The target is a DUF4160 domain-containing protein from Selenomonas, and the sequence used here may cover only one of its domains.

Target sequence: MPIISMFYGIKVYIYDERDGKHNKPHLHAYYADDEIVLDLEGNVMEGSLPRKKQALLIAWTMLHEEELKANYDLMLDGQLPFRIEPLK

Starting nanobody (VHH): EVQLVESGGGLVQAGESLRLSCAASGSLQGELVHGWYRQPPGKQREGVAAIFPDDTPAYAESVKGRFAISKANAKNTVYLQMNSLRPEDTAVYYCKVFLPSNSYWGQGTQVTVSS

The two are predicted to dock like this:
């Protein structure tokens, strides 16, 4: 799956996991060896990142919620997601 | 348990300013992200501004240069200064605090900007 954004060493992805353990719209993000899963409103569903990196991801998620929902819908429709502007 | 209470909303004319406040009651521990969202009539709720523990702000593009988020840790309060208001800024404004396992919302405050 392609990266939808990258900032401050955080890599963000949306996966098709309809049969997985996360049954609501969500994103995955990675920093070094850490992984976190957020819903598209910025709530932590699973995992964690170092405190400062997690705060950056949460703020980014809240500011791009509409774009994230659109990307999630594209993924469910079998389409490639678009890149979203990184947190500056 | 945390309660968030927004205040400062009202009816204003385009071009005017308002300052919203979000007072937290209860125990807030640690260094947390705070945010303001808004829900325009008939539209989905959208993120407007965030403030990091180190007081660094981030803004949605639609409000950059017009809105300023800040906080007063001694008062347990987050502010949103809204300048150069436009009719499209009309919405219910909510504050939110992000905790490690969940988040809390306020009840919202109505901002109405007439032309």

The site centres on a helical stretch of the target that runs from basic R51 and K52, through hydrophobic A55, L56, I58, A59, M62 and L63, to acidic E65 and E66. Loop residues E41, N43, V44 and L87 border it. Residues are numbered sequentially along each chain, without an antibody numbering scheme.

In the starting nanobody, V33, Y37, A50, F52 and F98 cover the hydrophobic patch, while K96 and S103 hydrogen-bond to the target's E41–V44 loop. Each round makes swaps in the parent, the best nanobody so far. All structures and effects on binding are computed rather than measured.

## Round 1: positions 33 and 103

Swapping V to I at position 33 and S to N at position 103 sends computed binding sharply down. In the parent, V33 of CDR1 rests on target A55, and S103 of CDR3 hydrogen-bonds to target N43. The larger side chains may crowd these contacts, but the variant cannot be placed reliably, and neither swap can be singled out.

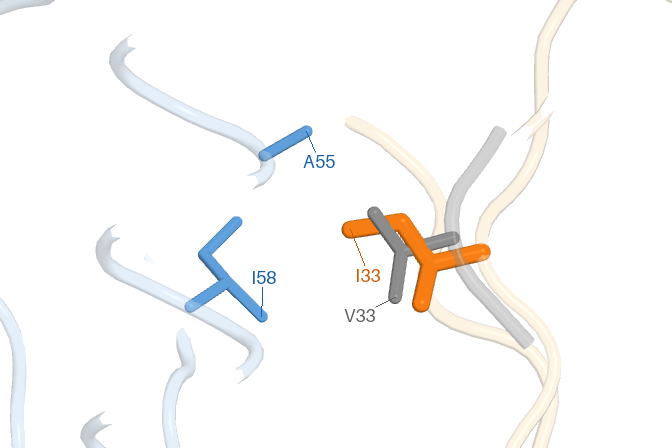
V to I at position 33 is shown beside target A55 and I58, with the old side chain gray, the new one orange and the target's residues blue. Only one of the repeated predictions is pictured each time, with dashes for its possible hydrogen bonds; the text goes by what most predictions agree on, which may be fewer bonds.

## Round 2: position 103

S to A at position 103 is predicted to be deleterious. Alanine lacks the hydroxyl that bonds to target N43. Losing that bond is a plausible cause, although no dependable structure confirms it.

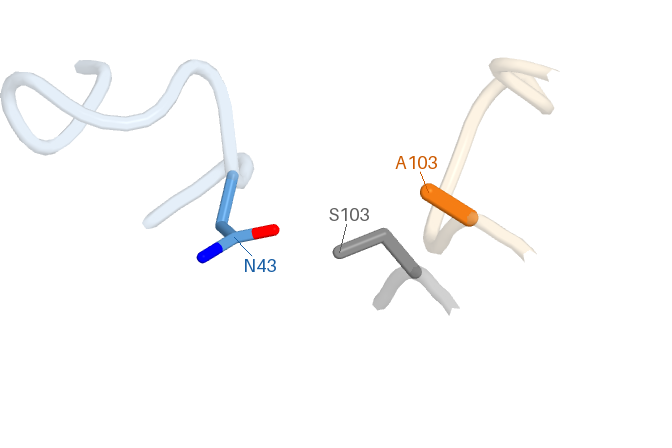
S to A at position 103 is shown beside target N43.

## Round 3: position 58

With A to V at position 58, the design underperforms in silico. This CDR2 alanine only grazes target L63 and L87. The variant's placement is uncertain, so the contacts do not explain the loss, and the starting design remains the parent.

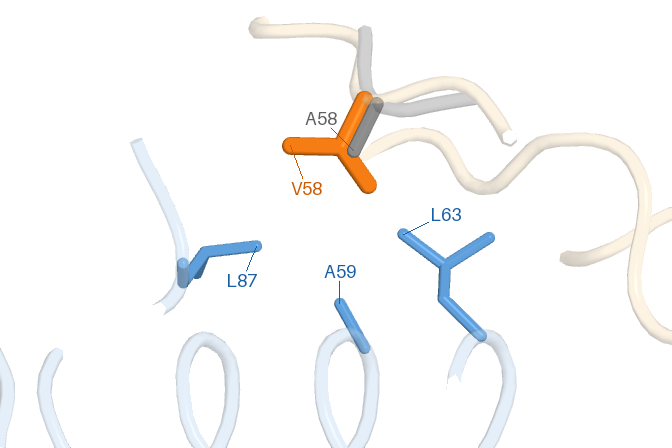
A to V at position 58 appears with target A59, L63 and L87.

## Round 4: positions 52 and 98

After F to L at position 52 and F to T at position 98, computed binding goes up. In CDR2, L52 keeps the phenylalanine's contacts with target L56 and A59 and adds A55. In CDR3, T98 retains target I58 but gives up G42 and M62.

Elsewhere, binder E31 forms a salt bridge with target R51, and binder V33 reaches target I58. Smaller side chains may let the nanobody settle better against the helix, though their separate effects are unresolved here. Both swaps are carried forward.

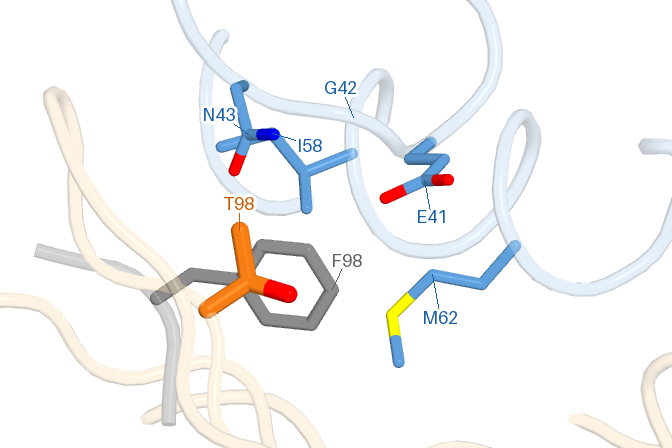
F to T at position 98 appears with target E41, G42, N43, I58 and M62.

## Round 5: positions 98 and 103

T to S at position 98, paired with S to D at position 103, makes the modelled interaction much weaker. No trustworthy complex emerges, so any explanation is tentative. Serine lacks a methyl group that may pack against target I58, while aspartate replaces the hydroxyl bonded to target N43 with a negative charge, beside a loop that carries E41.

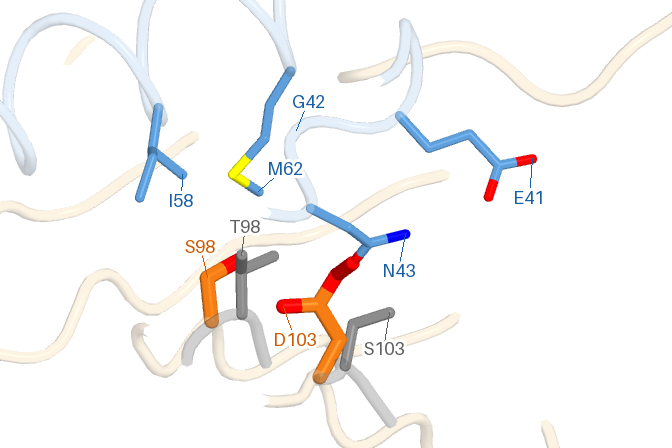
T to S at position 98 and S to D at position 103 are drawn with target E41, N43 and I58.

## Round 6: positions 35 and 100

Together, G to M at position 35 and P to R at position 100 are predicted to be strongly deleterious. In the parent, G35 of CDR1 lightly contacts target M62, and P100 of CDR3 shares a backbone hydrogen bond with target V44. Methionine may not fit, or losing proline may loosen CDR3, but the variant's structure is too uncertain to tell.

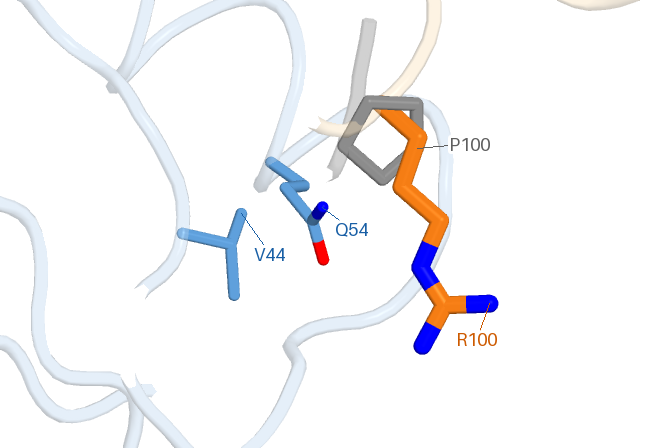
P to R at position 100 is shown near target V44 and Q54.

## Round 7: positions 35 and 50

With G to A at position 35 and A to G at position 50, computed binding falls steeply. A35 now packs against target M62, but CDR2 position 50 loses its packing on target A59 and only brushes M62. Binder R45 also loses its salt bridge to target E65. The added methyl group apparently cannot substitute for the one removed, and may itself shift the interface.

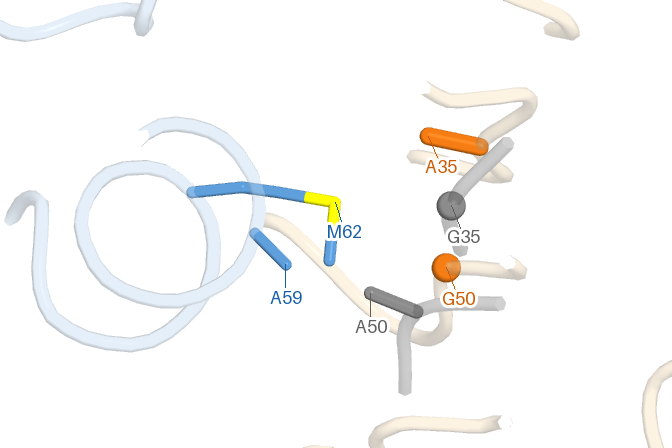
G to A at position 35 and A to G at position 50 appear with target A59 and M62.

## Round 8: position 56

T to M at position 56 is predicted to be neutral. The CDR2 threonine has no consistent partner, whereas methionine reaches target L56. This added hydrophobic contact brings no evident advantage, and the parent keeps threonine.

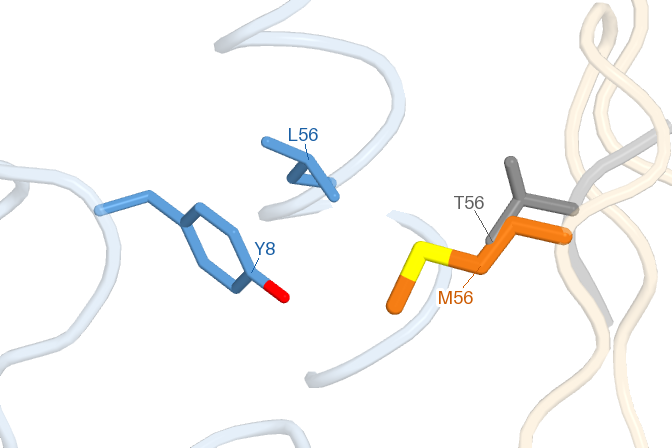
T to M at position 56 is drawn with target Y8 and L56.

## Round 9: position 31

The swap of E to L at position 31 outperforms the parent in silico. The CDR1 glutamate packs against target R51 and forms a salt bridge with it, whereas L31 engages R51 through a backbone hydrogen bond. Binder L32 gains packing on target A55, and binder A50 on target M62, although binder V33 leaves M62 and binder R45 loses its salt bridge to target E65.

The benefit may come from a better seating of CDR1, which would outweigh charge pairs that water can readily compete for. L31 joins the parent.

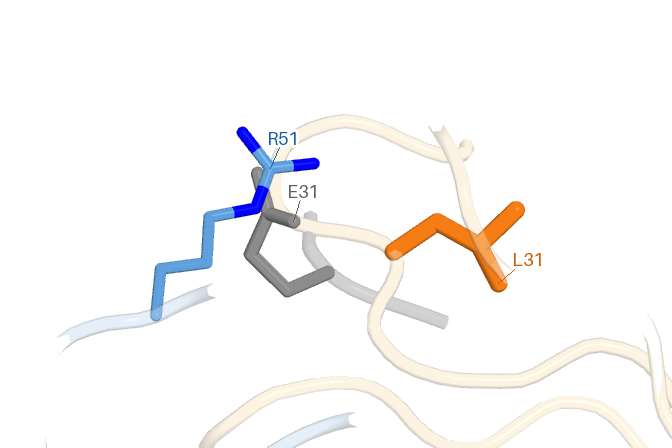
E to L at position 31 is shown beside target R51.

## Round 10: positions 35 and 52

Following G to I at position 35 and L to I at position 52, the modelled interaction gets far weaker. I52 contacts target A55 and L56 as leucine does, and I35 adds packing on target M62 and L63. However, binder A50, K96 and T98 lose their respective contacts with target M62, E41 and I58. Bulk at position 35 may push these neighbours away, though the other swap could contribute.

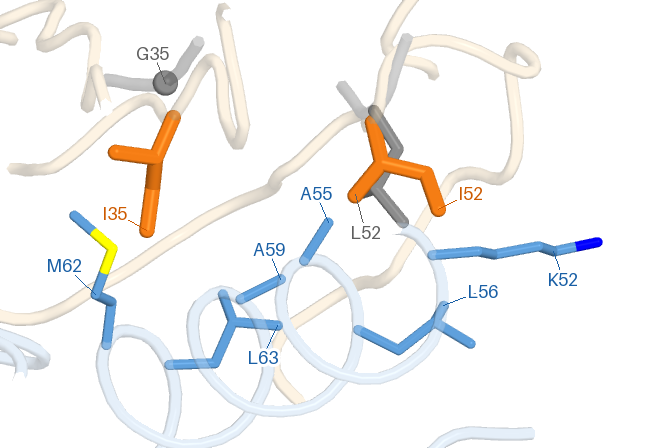
G to I at position 35 and L to I at position 52 appear with target A55, L56, M62 and L63.

## Round 11: position 30

G to E at position 30 leaves computed binding essentially unchanged. Like glycine, the CDR1 glutamate only skims target R51 and forms no salt bridge despite its complementary charge. The swap is not kept.

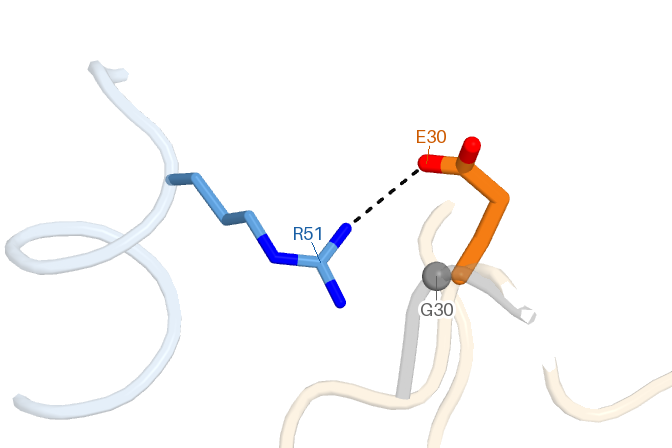
G to E at position 30 is drawn with target R51.

## Round 12: positions 30 and 58

Combining G to D at position 30 with A to V at position 58 is predicted to be neutral. D30 stays at the fringe of target R51, while V58 turns a glancing contact with target L63 and L87 into packing. Binder P53 gains target A55, but binder V33 loses target A59, and binder D54 loses its salt bridge to target K52. These changes may offset one another, and the parent stands.

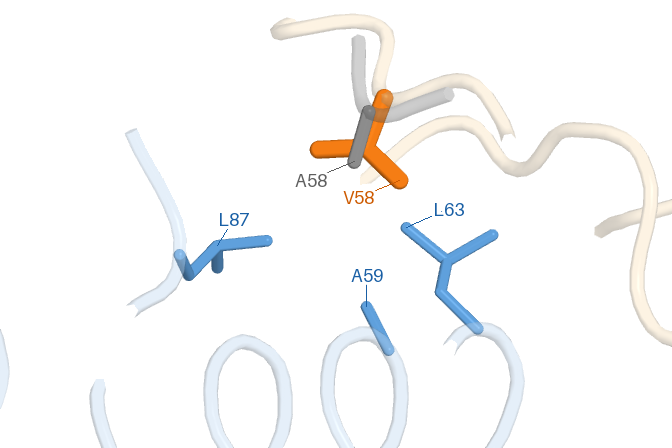
A to V at position 58 is shown near target A59, L63 and L87.

## Round 13: positions 30 and 32

A design with G to Y at position 30 and L to Y at position 32 underperforms in silico. Y30 makes as little contact with target R51 as glycine does. In CDR1, L32 lies against target R51, Q54, A55 and I58, but Y32 holds none of them consistently. That lost packing is the likelier cause, although the swaps are not separated.

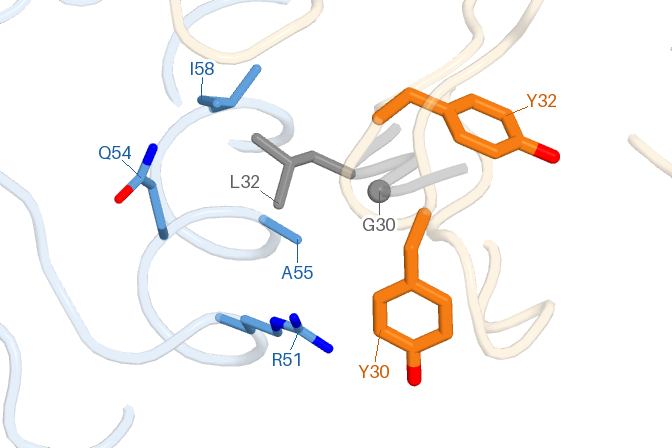
G to Y at position 30 and L to Y at position 32 appear with target R51, Q54, A55 and I58.

## Round 14: positions 31 and 52

L to E at position 31 and L to F at position 52 drive computed binding far down. They undo the leucines that provide the backbone bond to target R51 and the packing on target A55 and L56, and no reliable binding geometry remains. The variant differs from the round 4 design only at position 52, suggesting that leucine there helps to seat a nanobody carrying T98.

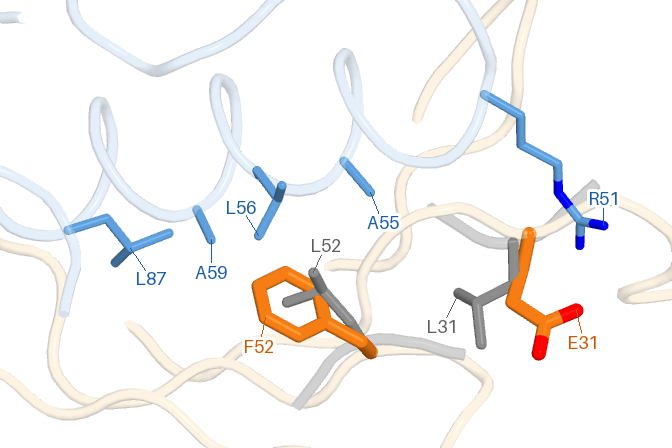
L to E at position 31 and L to F at position 52 are drawn with target R51, A55, L56 and A59.

## Round 15: position 58

With A to V at position 58 alone, the modelled interaction holds steady. Valine again packs against target L63 and L87, while binder P53 gains target A55 and binder V33 loses target A59. The same swap underperforms in round 3, so its effect appears to depend on the surrounding sequence. Alanine stays.

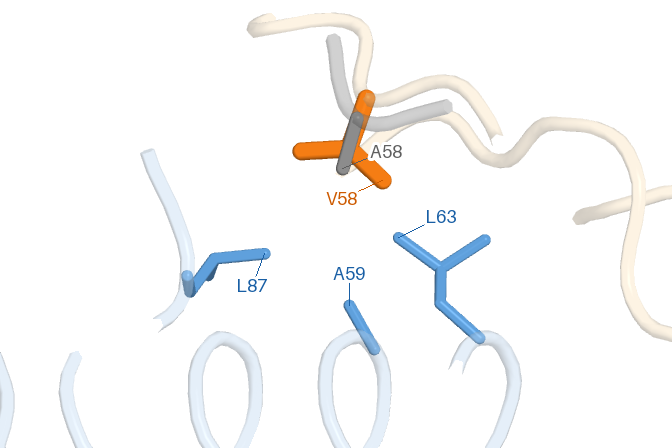
Target A59, L63 and L87 are drawn with the swap of A to V at position 58.

## Round 16: positions 32 and 52

L to I at position 32 with L to M at position 52 is predicted to be deleterious. M52 preserves packing on target A55 and L56. I32 keeps target A55 and I58 but loses R51 and Q54, and binder L31 no longer hydrogen-bonds to R51. Branching closer to the backbone may unsettle CDR1, though a cost from methionine cannot be excluded.

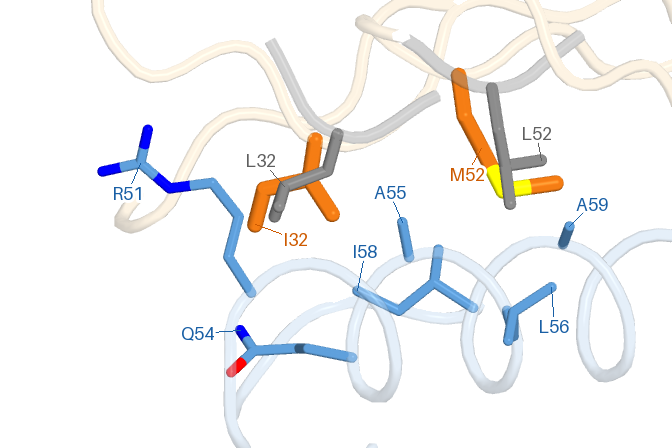
L to I at position 32 and L to M at position 52 appear with target R51, Q54, A55, L56 and I58.

## Round 17: positions 53 and 57

With P to F at position 53 and P to I at position 57, the modelled interaction gets stronger. In CDR2, P53 scarcely meets target R51 and A55, whereas F53 packs against both and against K52. Binder D54 also gains packing on K52, and binder T56 a hydrogen bond to it, while binder V33 loses target A59.

The aromatic ring plausibly suits the long aliphatic stems of arginine and lysine. Position 57 has no stable target contact before or after, but replacing its proline could help reshape the loop. Both swaps are retained.

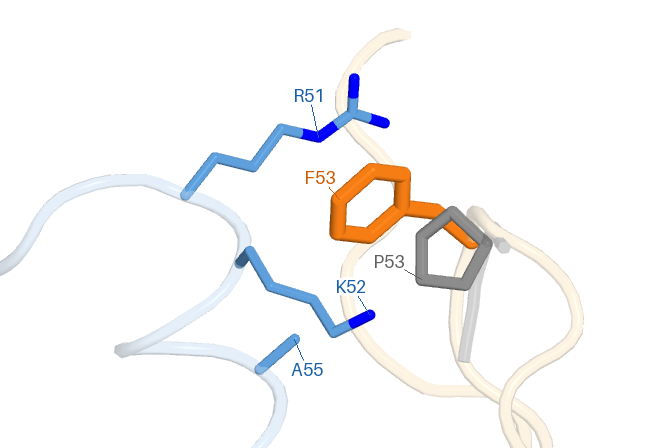
P to F at position 53 is shown beside target R51, K52 and A55.

## Round 18: position 32

L to V at position 32 brings computed binding down. Leucine spans target R51, Q54 and A55, while the shorter valine reaches only A55. This isolated swap supports the inference that leucine's reach matters here, and leucine is kept.

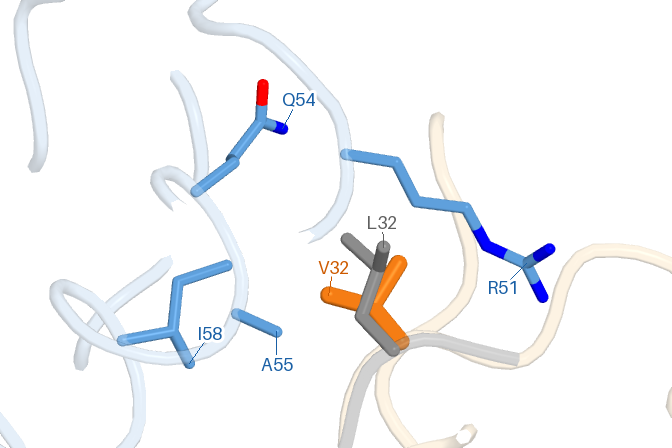
L to V at position 32 appears with target R51, Q54, A55 and I58.

## What the predictions favor

The best design comes from round 17. It far outperforms the start in silico, and its interface is predicted with confidence. It carries E to L at position 31, F to L at position 52, P to F at position 53, P to I at position 57 and F to T at position 98.

Final sequence: EVQLVESGGGLVQAGESLRLSCAASGSLQGLLVHGWYRQPPGKQREGVAAILFDDTIAYAESVKGRFAISKANAKNTVYLQMNSLRPEDTAVYYCKVTLPSNSYWGQGTQVTVSS

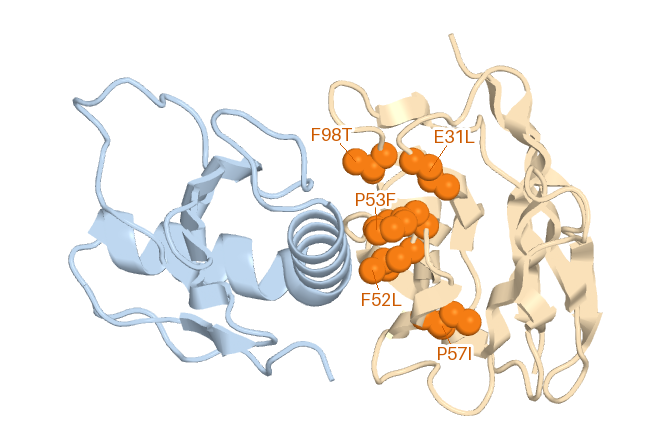
The final complex shows the target in pale blue and the nanobody in pale orange, with side chains that differ from the start as orange spheres.

At the basic end of the target helix, the predictions favor close packing supported by polar bonds. Binder L32 and F53 cover the surface around target R51 and A55, the backbone of binder L31 bonds to R51, and binder D54 and T56 engage target K52. Acidic residues at binder positions 30 and 31 offer no predicted advantage.

Along the hydrophobic middle, the favored binder presents modest side chains at V33, A50, L52 and T98, with framework Y37 and the backbone of G47 meeting target M62. At the neighbouring loop, it keeps K96 and S103 as hydrogen-bond partners for the target's E41 backbone and N43.

The predictions argue against shortening or reshaping binder L32, replacing S103 or enlarging G35, although the evidence on G35 comes entirely from paired swaps. Extra hydrophobic contact from binder positions 56 or 58 yields no computed gain, so bulk appears useful only where it fits the helix and preserves the surrounding hydrogen bonds.